# Designing a Minibinder for a VOC Family Protein

The target is a VOC family protein from Micrococcales.

Target sequence: MFEPIGGFSGFSVRSARATRQFYRDVLGLDVRPHGYGTFVTLPGGNTVFFYPKGARHRPADFTILNLVVPDIDAAVDALASRGVEFQHYPHTDAKGIQRGLASGRGPDQSWFTDPSGNILSVLVDDAGGDGTR

Starting binder, 70 residues: SVREAAKAGLLNLRRFLLAMDGTPFTLEETLDVADDLTEDWDSNPEVSEERREAMRARRALADEEIEAAR

Co-folded model of the target and the binder:
């Protein structure tokens, strides 16, 4: 019988120290070392796990972690004030924000990288649930 | 001895990296990760048993969660 009783996702990073500092101090998340790796507890209680690979780390070309925020402009401004530089694509505005709710093209969302080049995003969770998140 | 503990730690780290990554690390690659981890840990293994015990407890809890997910 396959009956999991929990789960978490994982990803590699270049440096444990730099990543713990970023996730704790810049992102404001609960960061707890565990053995050779690190657990991060997300709002809502879900966890992710990362471990250092040093020079072998190669960041994925997709978003590895999405963080739901109540206000995209406030989130982007706060992270920018802490030194985060947001990605710019043809579909993002001058701040790097995809204004998907107004355009009908999905959530309001913005992308950035951690110190290892892993791609993260912040996005507004549309309680209306139109399926474009 | 400190040397024996350091060697055991490197072998354990290499084993961990193989398990997480799926491919073996060379000694040089393992040492680079070990150097990073040594600088990051709150307690040096040679400094405080109380801190080491706290770290073991956190590891045991996470290991139980991983095993329960299998």
């Amino acid at each position: 019988m396959f009956e999991p009783i929990g789960g978490f996702s994982g990803f590699s990073v270049r440096s444990a120290r730099a990543t713990r500092q970023f996730y704790r101090d810049v992102l404001g998340l609960d960061v707890r070392p565990h053995g050779y790796g690190t657990f991060v507890t997300l709002p809502g209680g879900n966890t992710v796990f990362f471990y250092p690979k040093g020079a072998r780390h190669r960041p994925a070309d997709f978003t590895i972690l999405n963080l739901v925020v109540p206000d995209i402009d406030a989130a982007v401004d706060a992270l920018a004030s802490r030194g985060v530089e947001f990605q710019h694509y043809p579909h993002t505005d001058a701040k790097g924000i995809q204004r998907g709710l107004a355009s009908g093209r999905g959530p309001d969302q913005s992308w950035f990288t951690d110190p290892s080049g892993n791609i993260l995003s912040v996005l507004v969770d549309d309680a209306g649930g139109d399926g474009t998140r | 001895s400190v040397r024996e503990a350091a060697k055991a730690g490197l072998l354990n780290l290499r084993r961990f990296l193989l398990a997480m990554d799926g491919t073996p690390f060379t000694l040089e690659e393992t040492l680079d990760v070990a150097d990073d981890l040594t600088e990051d840990w709150d307690s040096n293994p040679e400094v405080s048993e109380e801190r080491r015990e706290a770290m073991r407890a956190r590891r045991a809890l996470a290991d139980e969660e991983i095993e329960a997910a299998r």

However plausible they seem, the structures and binding effects described here are computed predictions, not measurements.

## Helices 1 and 2 and the amino terminus

The first step makes two swaps in the binder's helix 1, F16N/L17F. F16 rests against the target's aromatic residues Y36, F49 and Y51, while L17 only grazes the target's Y51 and P52. The pair is predicted to impair binding, so the starting design remains the running best.

The variant cannot be placed reliably on the target, leaving its contacts unknown. A small, polar asparagine is probably a poor substitute for a phenyl ring on an aromatic surface, although the added bulk at position 17 could also be responsible.

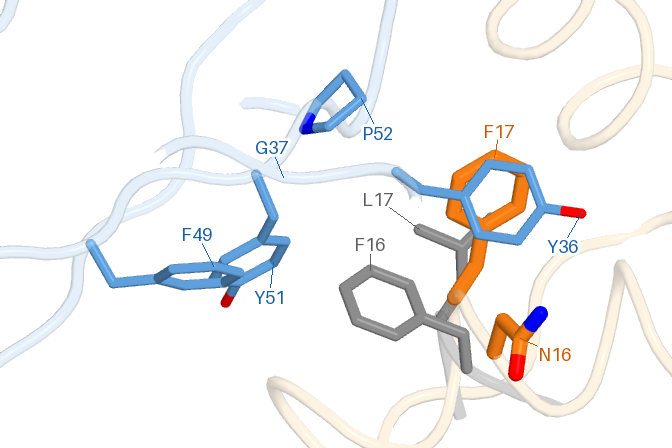
The F16N/L17F swaps, with old side chains in gray, new ones in orange, and target residues Y36, G37, F49, Y51 and P52 in blue. Only one of the repeated predictions is pictured each time, with dashes for its possible hydrogen bonds; only those that persist from model to model count as bonds in the text.

Step 2, N12S/E39D, shortens a side chain on each of the first two helices. N12 lies at the edge of contact with the target's Y36, and E39 just brushes the target's R17. The calculation strongly favors this variant, which becomes the running best.

S12 now hydrogen-bonds to Y36, and D39 settles against R17 in a salt bridge. Nearby, the binder's S43, N44 and D40 backbone engage the target's R20, though D40 gives up its packing there. Shorter side chains have less freedom to lose on binding, and these may also place their polar groups more suitably. Because the swaps arrive together, neither can be credited alone.

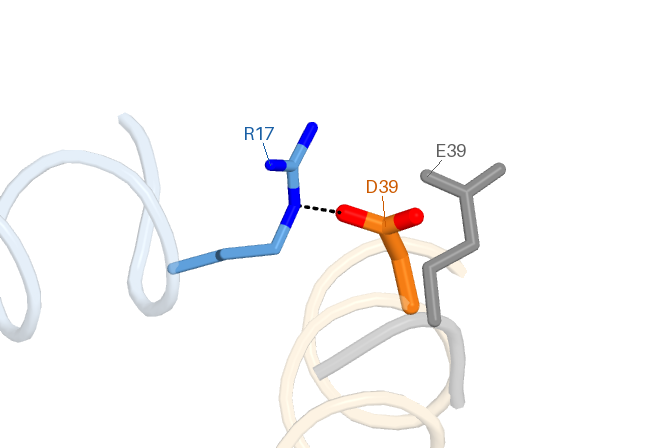
The E39D swap beside target residue R17.

Step 3, S1G, removes the side chain of the binder's first residue, which has no lasting contact with the target. The swap is predicted to be harmless but brings no gain, and it is not kept. Glycine makes no stable contact either, as expected for a chain end outside the interface.

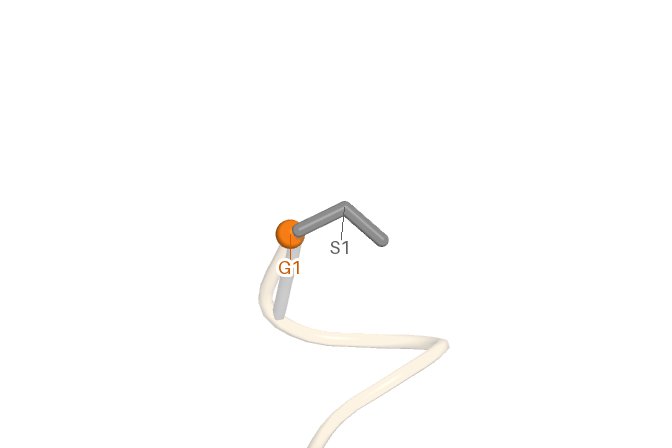
The S1G swap, with no target residue near enough to show.

## Helices 2 and 3 and the loop between them

Step 4 combines V33K/E46A. In helix 2, V33 lies against the target's P52 and K53. In the following loop, E46 forms a salt bridge with the target's R32 and touches its P33. These swaps are predicted to be very harmful, and the running best stands.

No dependable model of the complex emerges, so any explanation rests on chemistry. Lysine would put a positive charge on a nonpolar contact beside the positive K53, while alanine cannot pair with R32. Either effect, or both, could matter.

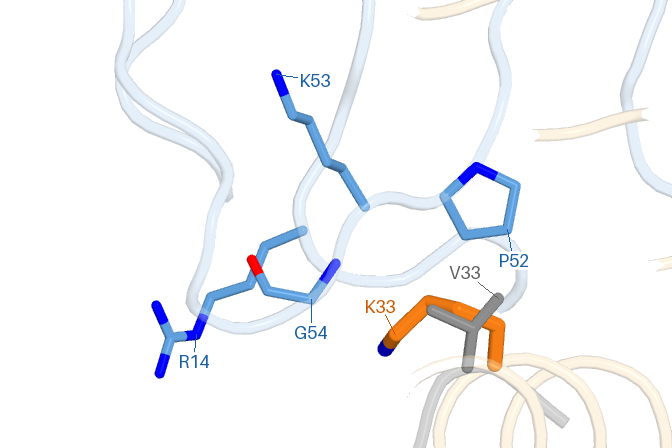
The V33K swap with target residues R14, P52, K53 and G54.

In step 5, A57N/R58V alters neighboring positions in helix 3, neither of which is in regular contact with the target. The pair is predicted to improve binding greatly and is carried forward in the running best.

The new residues also stay off the target, and the only change at the interface is the loss of a hydrogen bond from the binder's D36 to the target's S15. The contacts do not explain the gain. Removing an arginine might suit a site rich in positive residues, but that idea is untested.

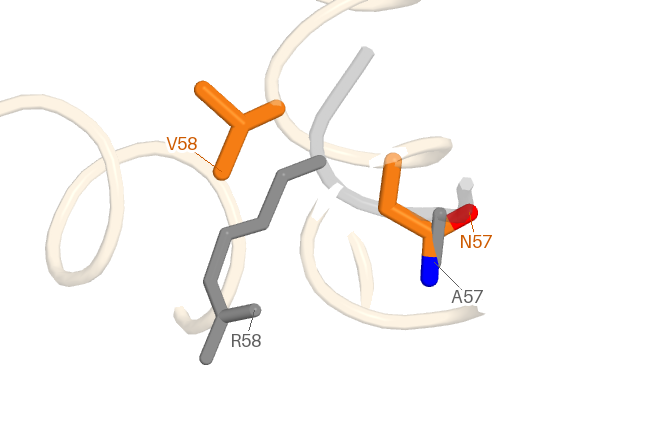
The A57N/R58V swaps, with no target residue close enough to draw.

Step 6 returns to helix 2 with D39Y, replacing the aspartate that sits against the target's R17 and pairs with its charge. The swap is strongly disfavored by the calculation, so D39 stays.

Tyrosine still touches R17 but cannot form the salt bridge. The binder's D40 also loses its packing against the target's A16 and R17, and new contacts made by the binder's G9 and D36 evidently do not compensate. Since glutamate hardly engaged R17 at the start, this position seems to suit a side chain that is both short and acidic.

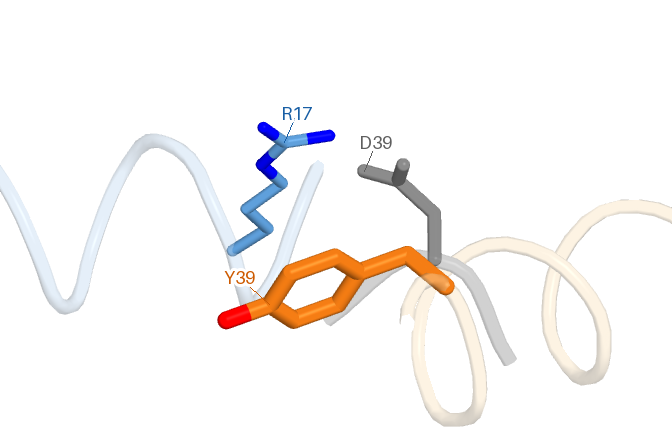
The D39Y swap next to target residue R17.

## The helix ends and adjoining loops

Step 7 introduces D21W at the end of helix 1, where the aspartate forms salt bridges with the target's K53 and R56. It is predicted to impair binding severely and is set aside.

The tryptophan lies against the target's S12, Y51 and K53 and hydrogen-bonds to the backbone of its P52. However, the salt bridges are gone, and the binder's F16 and M20 both lose touch with the target's F49. The large ring appears to gain its contacts at the expense of more valuable charge pairing and neighboring packing.

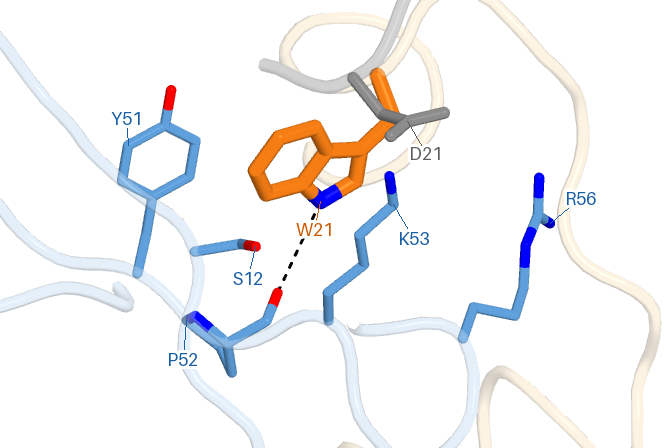
The D21W swap among target residues S12, Y51, P52, K53 and R56.

Step 8, T23W/N44R, changes the loops on either side of helix 2. T23 hydrogen-bonds to the target's R56, and N44 leans on the target's R20. The calculation strongly disfavors the combination, and neither swap is kept.

W23 rests on R56 without the hydrogen bond. R44 touches the target's R20 and P33, bringing its positive charge close to that of R20, and the binder's D40 loses its backbone hydrogen bond to that arginine. Repulsion is a likely cause, although the tryptophan may contribute.

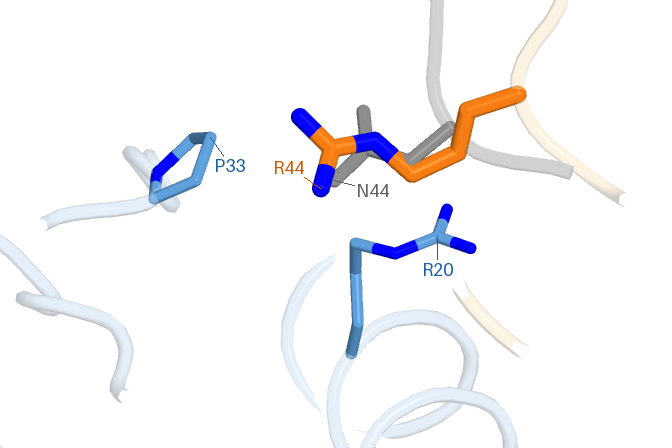
The N44R swap with target residues R20 and P33.

Step 9 is S43F/R51A. At the end of helix 2, S43 hydrogen-bonds to the target's R20, while R51 reaches from helix 3 to bond with the backbone of the target's G35. Together the swaps are predicted to be very harmful, leaving the running best unchanged.

Neither replacement holds a contact with the target, and the backbone bond from the binder's D40 to R20 again disappears. A disrupted polar network around R20 could account for the result, but this step cannot separate the two swaps.

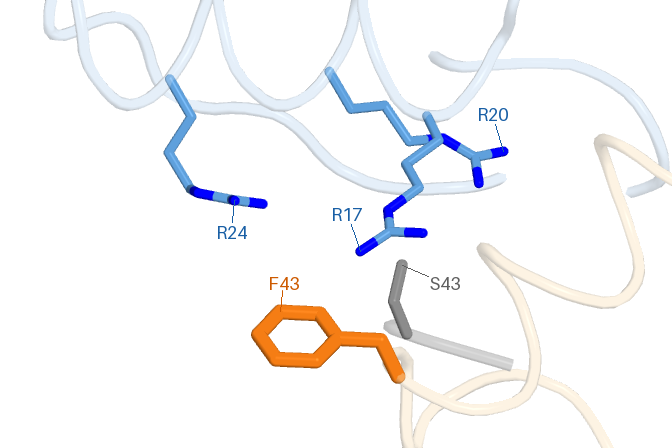
The S43F swap with target residues R17, R20 and R24.

Step 10 makes the single swap T23E, replacing the loop threonine that hydrogen-bonds to the target's R56. Predicted binding is essentially unchanged, and the running best keeps T23.

Glutamate only skims R56, so an opposite charge nearby does not guarantee a salt bridge. The threonine's hydrogen bond also looks dispensable, which suggests that its loss alone does not explain step 8.

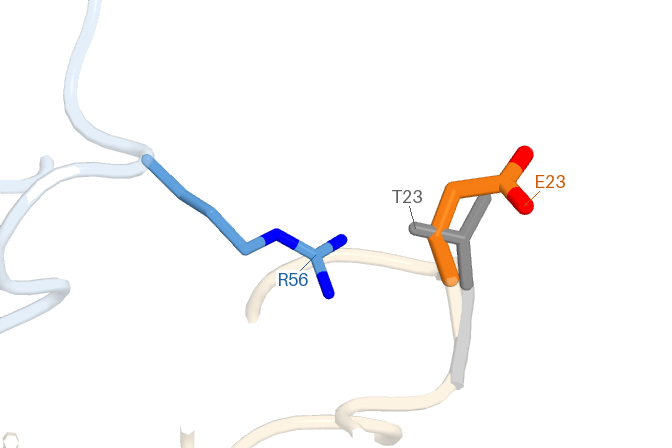
The T23E swap beside target residue R56.

## Helix 3 and the surface around the target's Y36

Step 11, D63A, replaces a helix 3 aspartate that makes no persistent contact with the target. The swap is predicted to be helpful and joins the running best.

A63 does not engage the target either, so the contacts offer no explanation. Alanine generally suits a helix better than aspartate does, and it may help by steadying the binder's own fold.

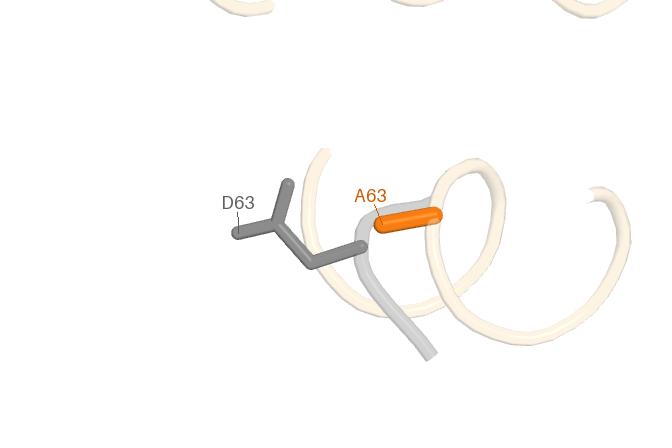
The D63A swap, with no target residue within drawing range.

Step 12 places L13W in helix 1. The leucine lies against the target's Y36, and its backbone hydrogen-bonds to the same residue. This swap is predicted to impair binding greatly, so leucine is retained.

Tryptophan still touches Y36, but the hydrogen bond is lost. Farther away, the binder's F25, D32 and L37 lose contacts with the target's K53, A55 and P52, respectively. Such scattered losses suggest that the ring is too large and shifts the way the binder sits.

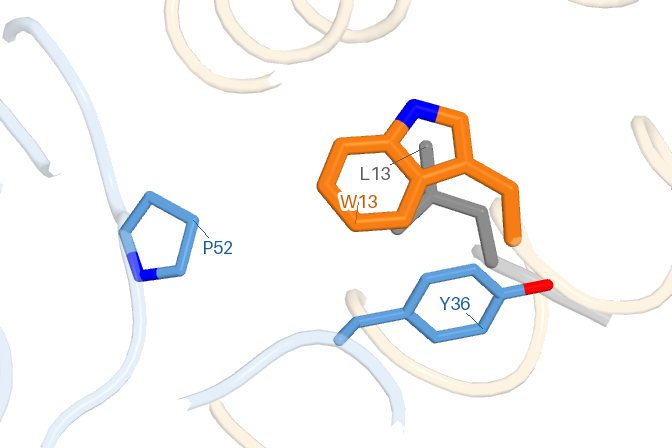
The L13W swap with target residues Y36 and P52.

In step 13, E46D shortens the acidic loop residue that, in the current running best, rests on the target's P33. The calculation neither favors nor disfavors it, and E46 stays. Aspartate preserves both the charge and the P33 contact, which probably explains why so little changes.

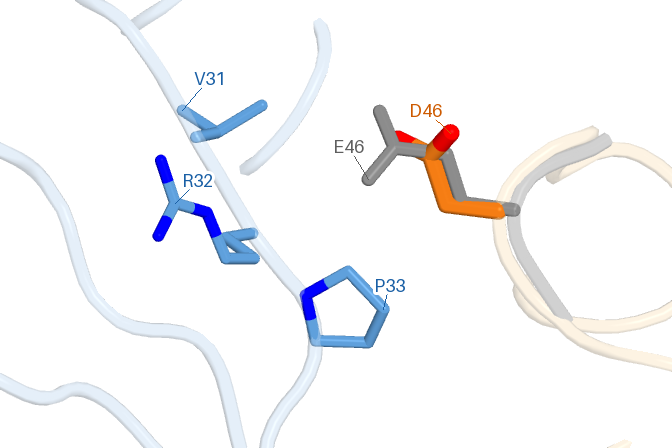
The E46D swap near target residues V31, R32 and P33.

Step 14, L13M/R51Q, revisits the leucine that contacts the target's Y36 and the arginine that bonds to the backbone of the target's G35. The pair is predicted to be harmless, with no clear advantage, and is not adopted.

Methionine keeps the packing against Y36 but not the backbone hydrogen bond, and glutamine has no stable partner. Meanwhile, the binder's D21 and D36 gain contacts with the target's Y51 and A16, respectively. Unless these gains mask a cost, the result points to bulk as the trouble with L13W, and to S43F as the likelier source of harm in step 9.

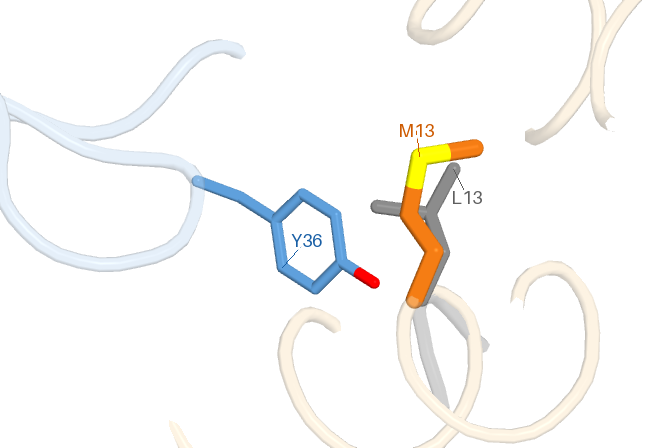
The L13M swap beside target residue Y36.

## The nonpolar face of helix 2

Step 15 enlarges two hydrophobic residues with V33M/L37F. V33 touches the target's P52 and K53, and L37 spans the target's Y36 and P52. The variant is strongly disfavored by the calculation and is dropped.

Both new side chains keep the same partners, but other contacts suffer. The binder's F16 leaves the target's F49, D32 loses its bond to the target's A55 backbone, and D39 loses its salt bridge with the target's R17. Extra volume in the middle of the interface may be prying the surrounding contacts apart, though the share of each swap is unknown.

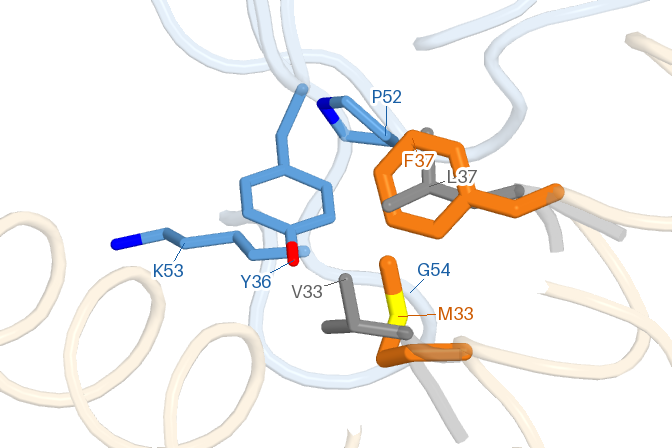
The V33M/L37F swaps with target residues Y36, P52, K53 and G54.

Step 16, S12E/L37K, introduces two charged residues. The binder's S12 hydrogen-bonds to the target's Y36, while L37 sits against that tyrosine and the target's P52. The pair is predicted to be harmful, and the running best is unchanged.

E12 keeps the hydrogen bond and adds packing against Y36. K37 retains the leucine's partners and bonds to the Y36 backbone. Elsewhere, the binder's L13 and R51 lose their hydrogen bonds to the target's Y36 and G35. Those losses, or the cost of partly burying charged groups, may outweigh the added contacts.

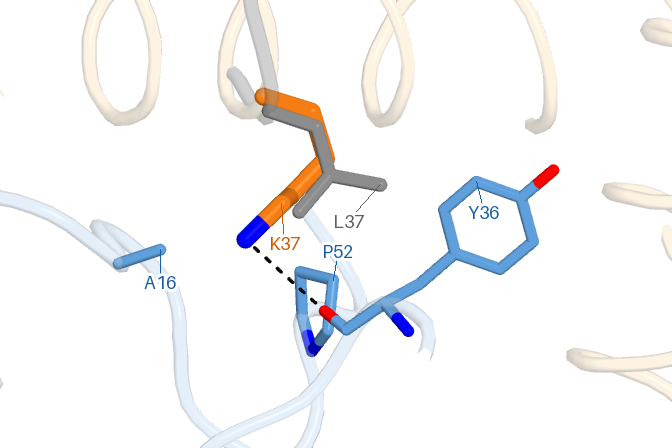
The L37K swap with target residues A16, Y36 and P52.

## What the target wants from a binder

The best design of the series is the one from step 11, carrying N12S/E39D/A57N/R58V/D63A. The calculation strongly favors it over the start and models its interface with confidence.

Final binder: SVREAAKAGLLSLRRFLLAMDGTPFTLEETLDVADDLTDDWDSNPEVSEERREAMRNVRALAAEEIEAAR

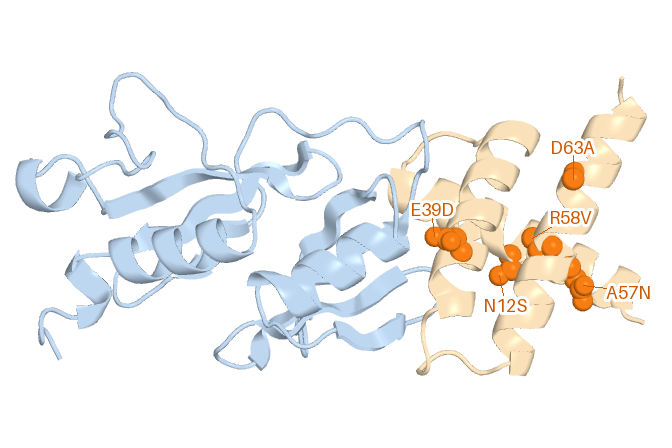
The whole final complex, with the target in pale blue, the binder in pale orange, and side chains that differ from the start as orange spheres.

The predictions favor a closely fitted hydrophobic center, in which the binder's L13, F16, M20, V33 and L37 cover the target's Y36, F49, Y51 and P52. An aromatic ring appears to suit position 16, and aliphatic side chains of modest size suit 13, 33 and 37. Alongside them, the binder's small, polar S12 supplies a hydrogen bond to Y36.

Around this center, the predictions favor acidic and small polar residues facing the target's positive charges. The binder's D21 pairs with the target's K53 and R56, E29 with R56, D39 with R17, and D40 with R20, supported by the binder's S43 and N44. Single swaps give the clearest evidence for keeping the aspartates at 21 and 39, whereas position 23 tolerates glutamate and 46 tolerates aspartate. Helix 3 also matters beyond its contacts, since A57N/R58V and D63A are favored without touching the target.

The changes to avoid, on these predictions, are added bulk or charge in the hydrophobic center, large rings in place of the polar residues that meet the target's arginines, and positive side chains beside the target's R20 or K53. Several of these cautions rest on paired swaps and are correspondingly less certain.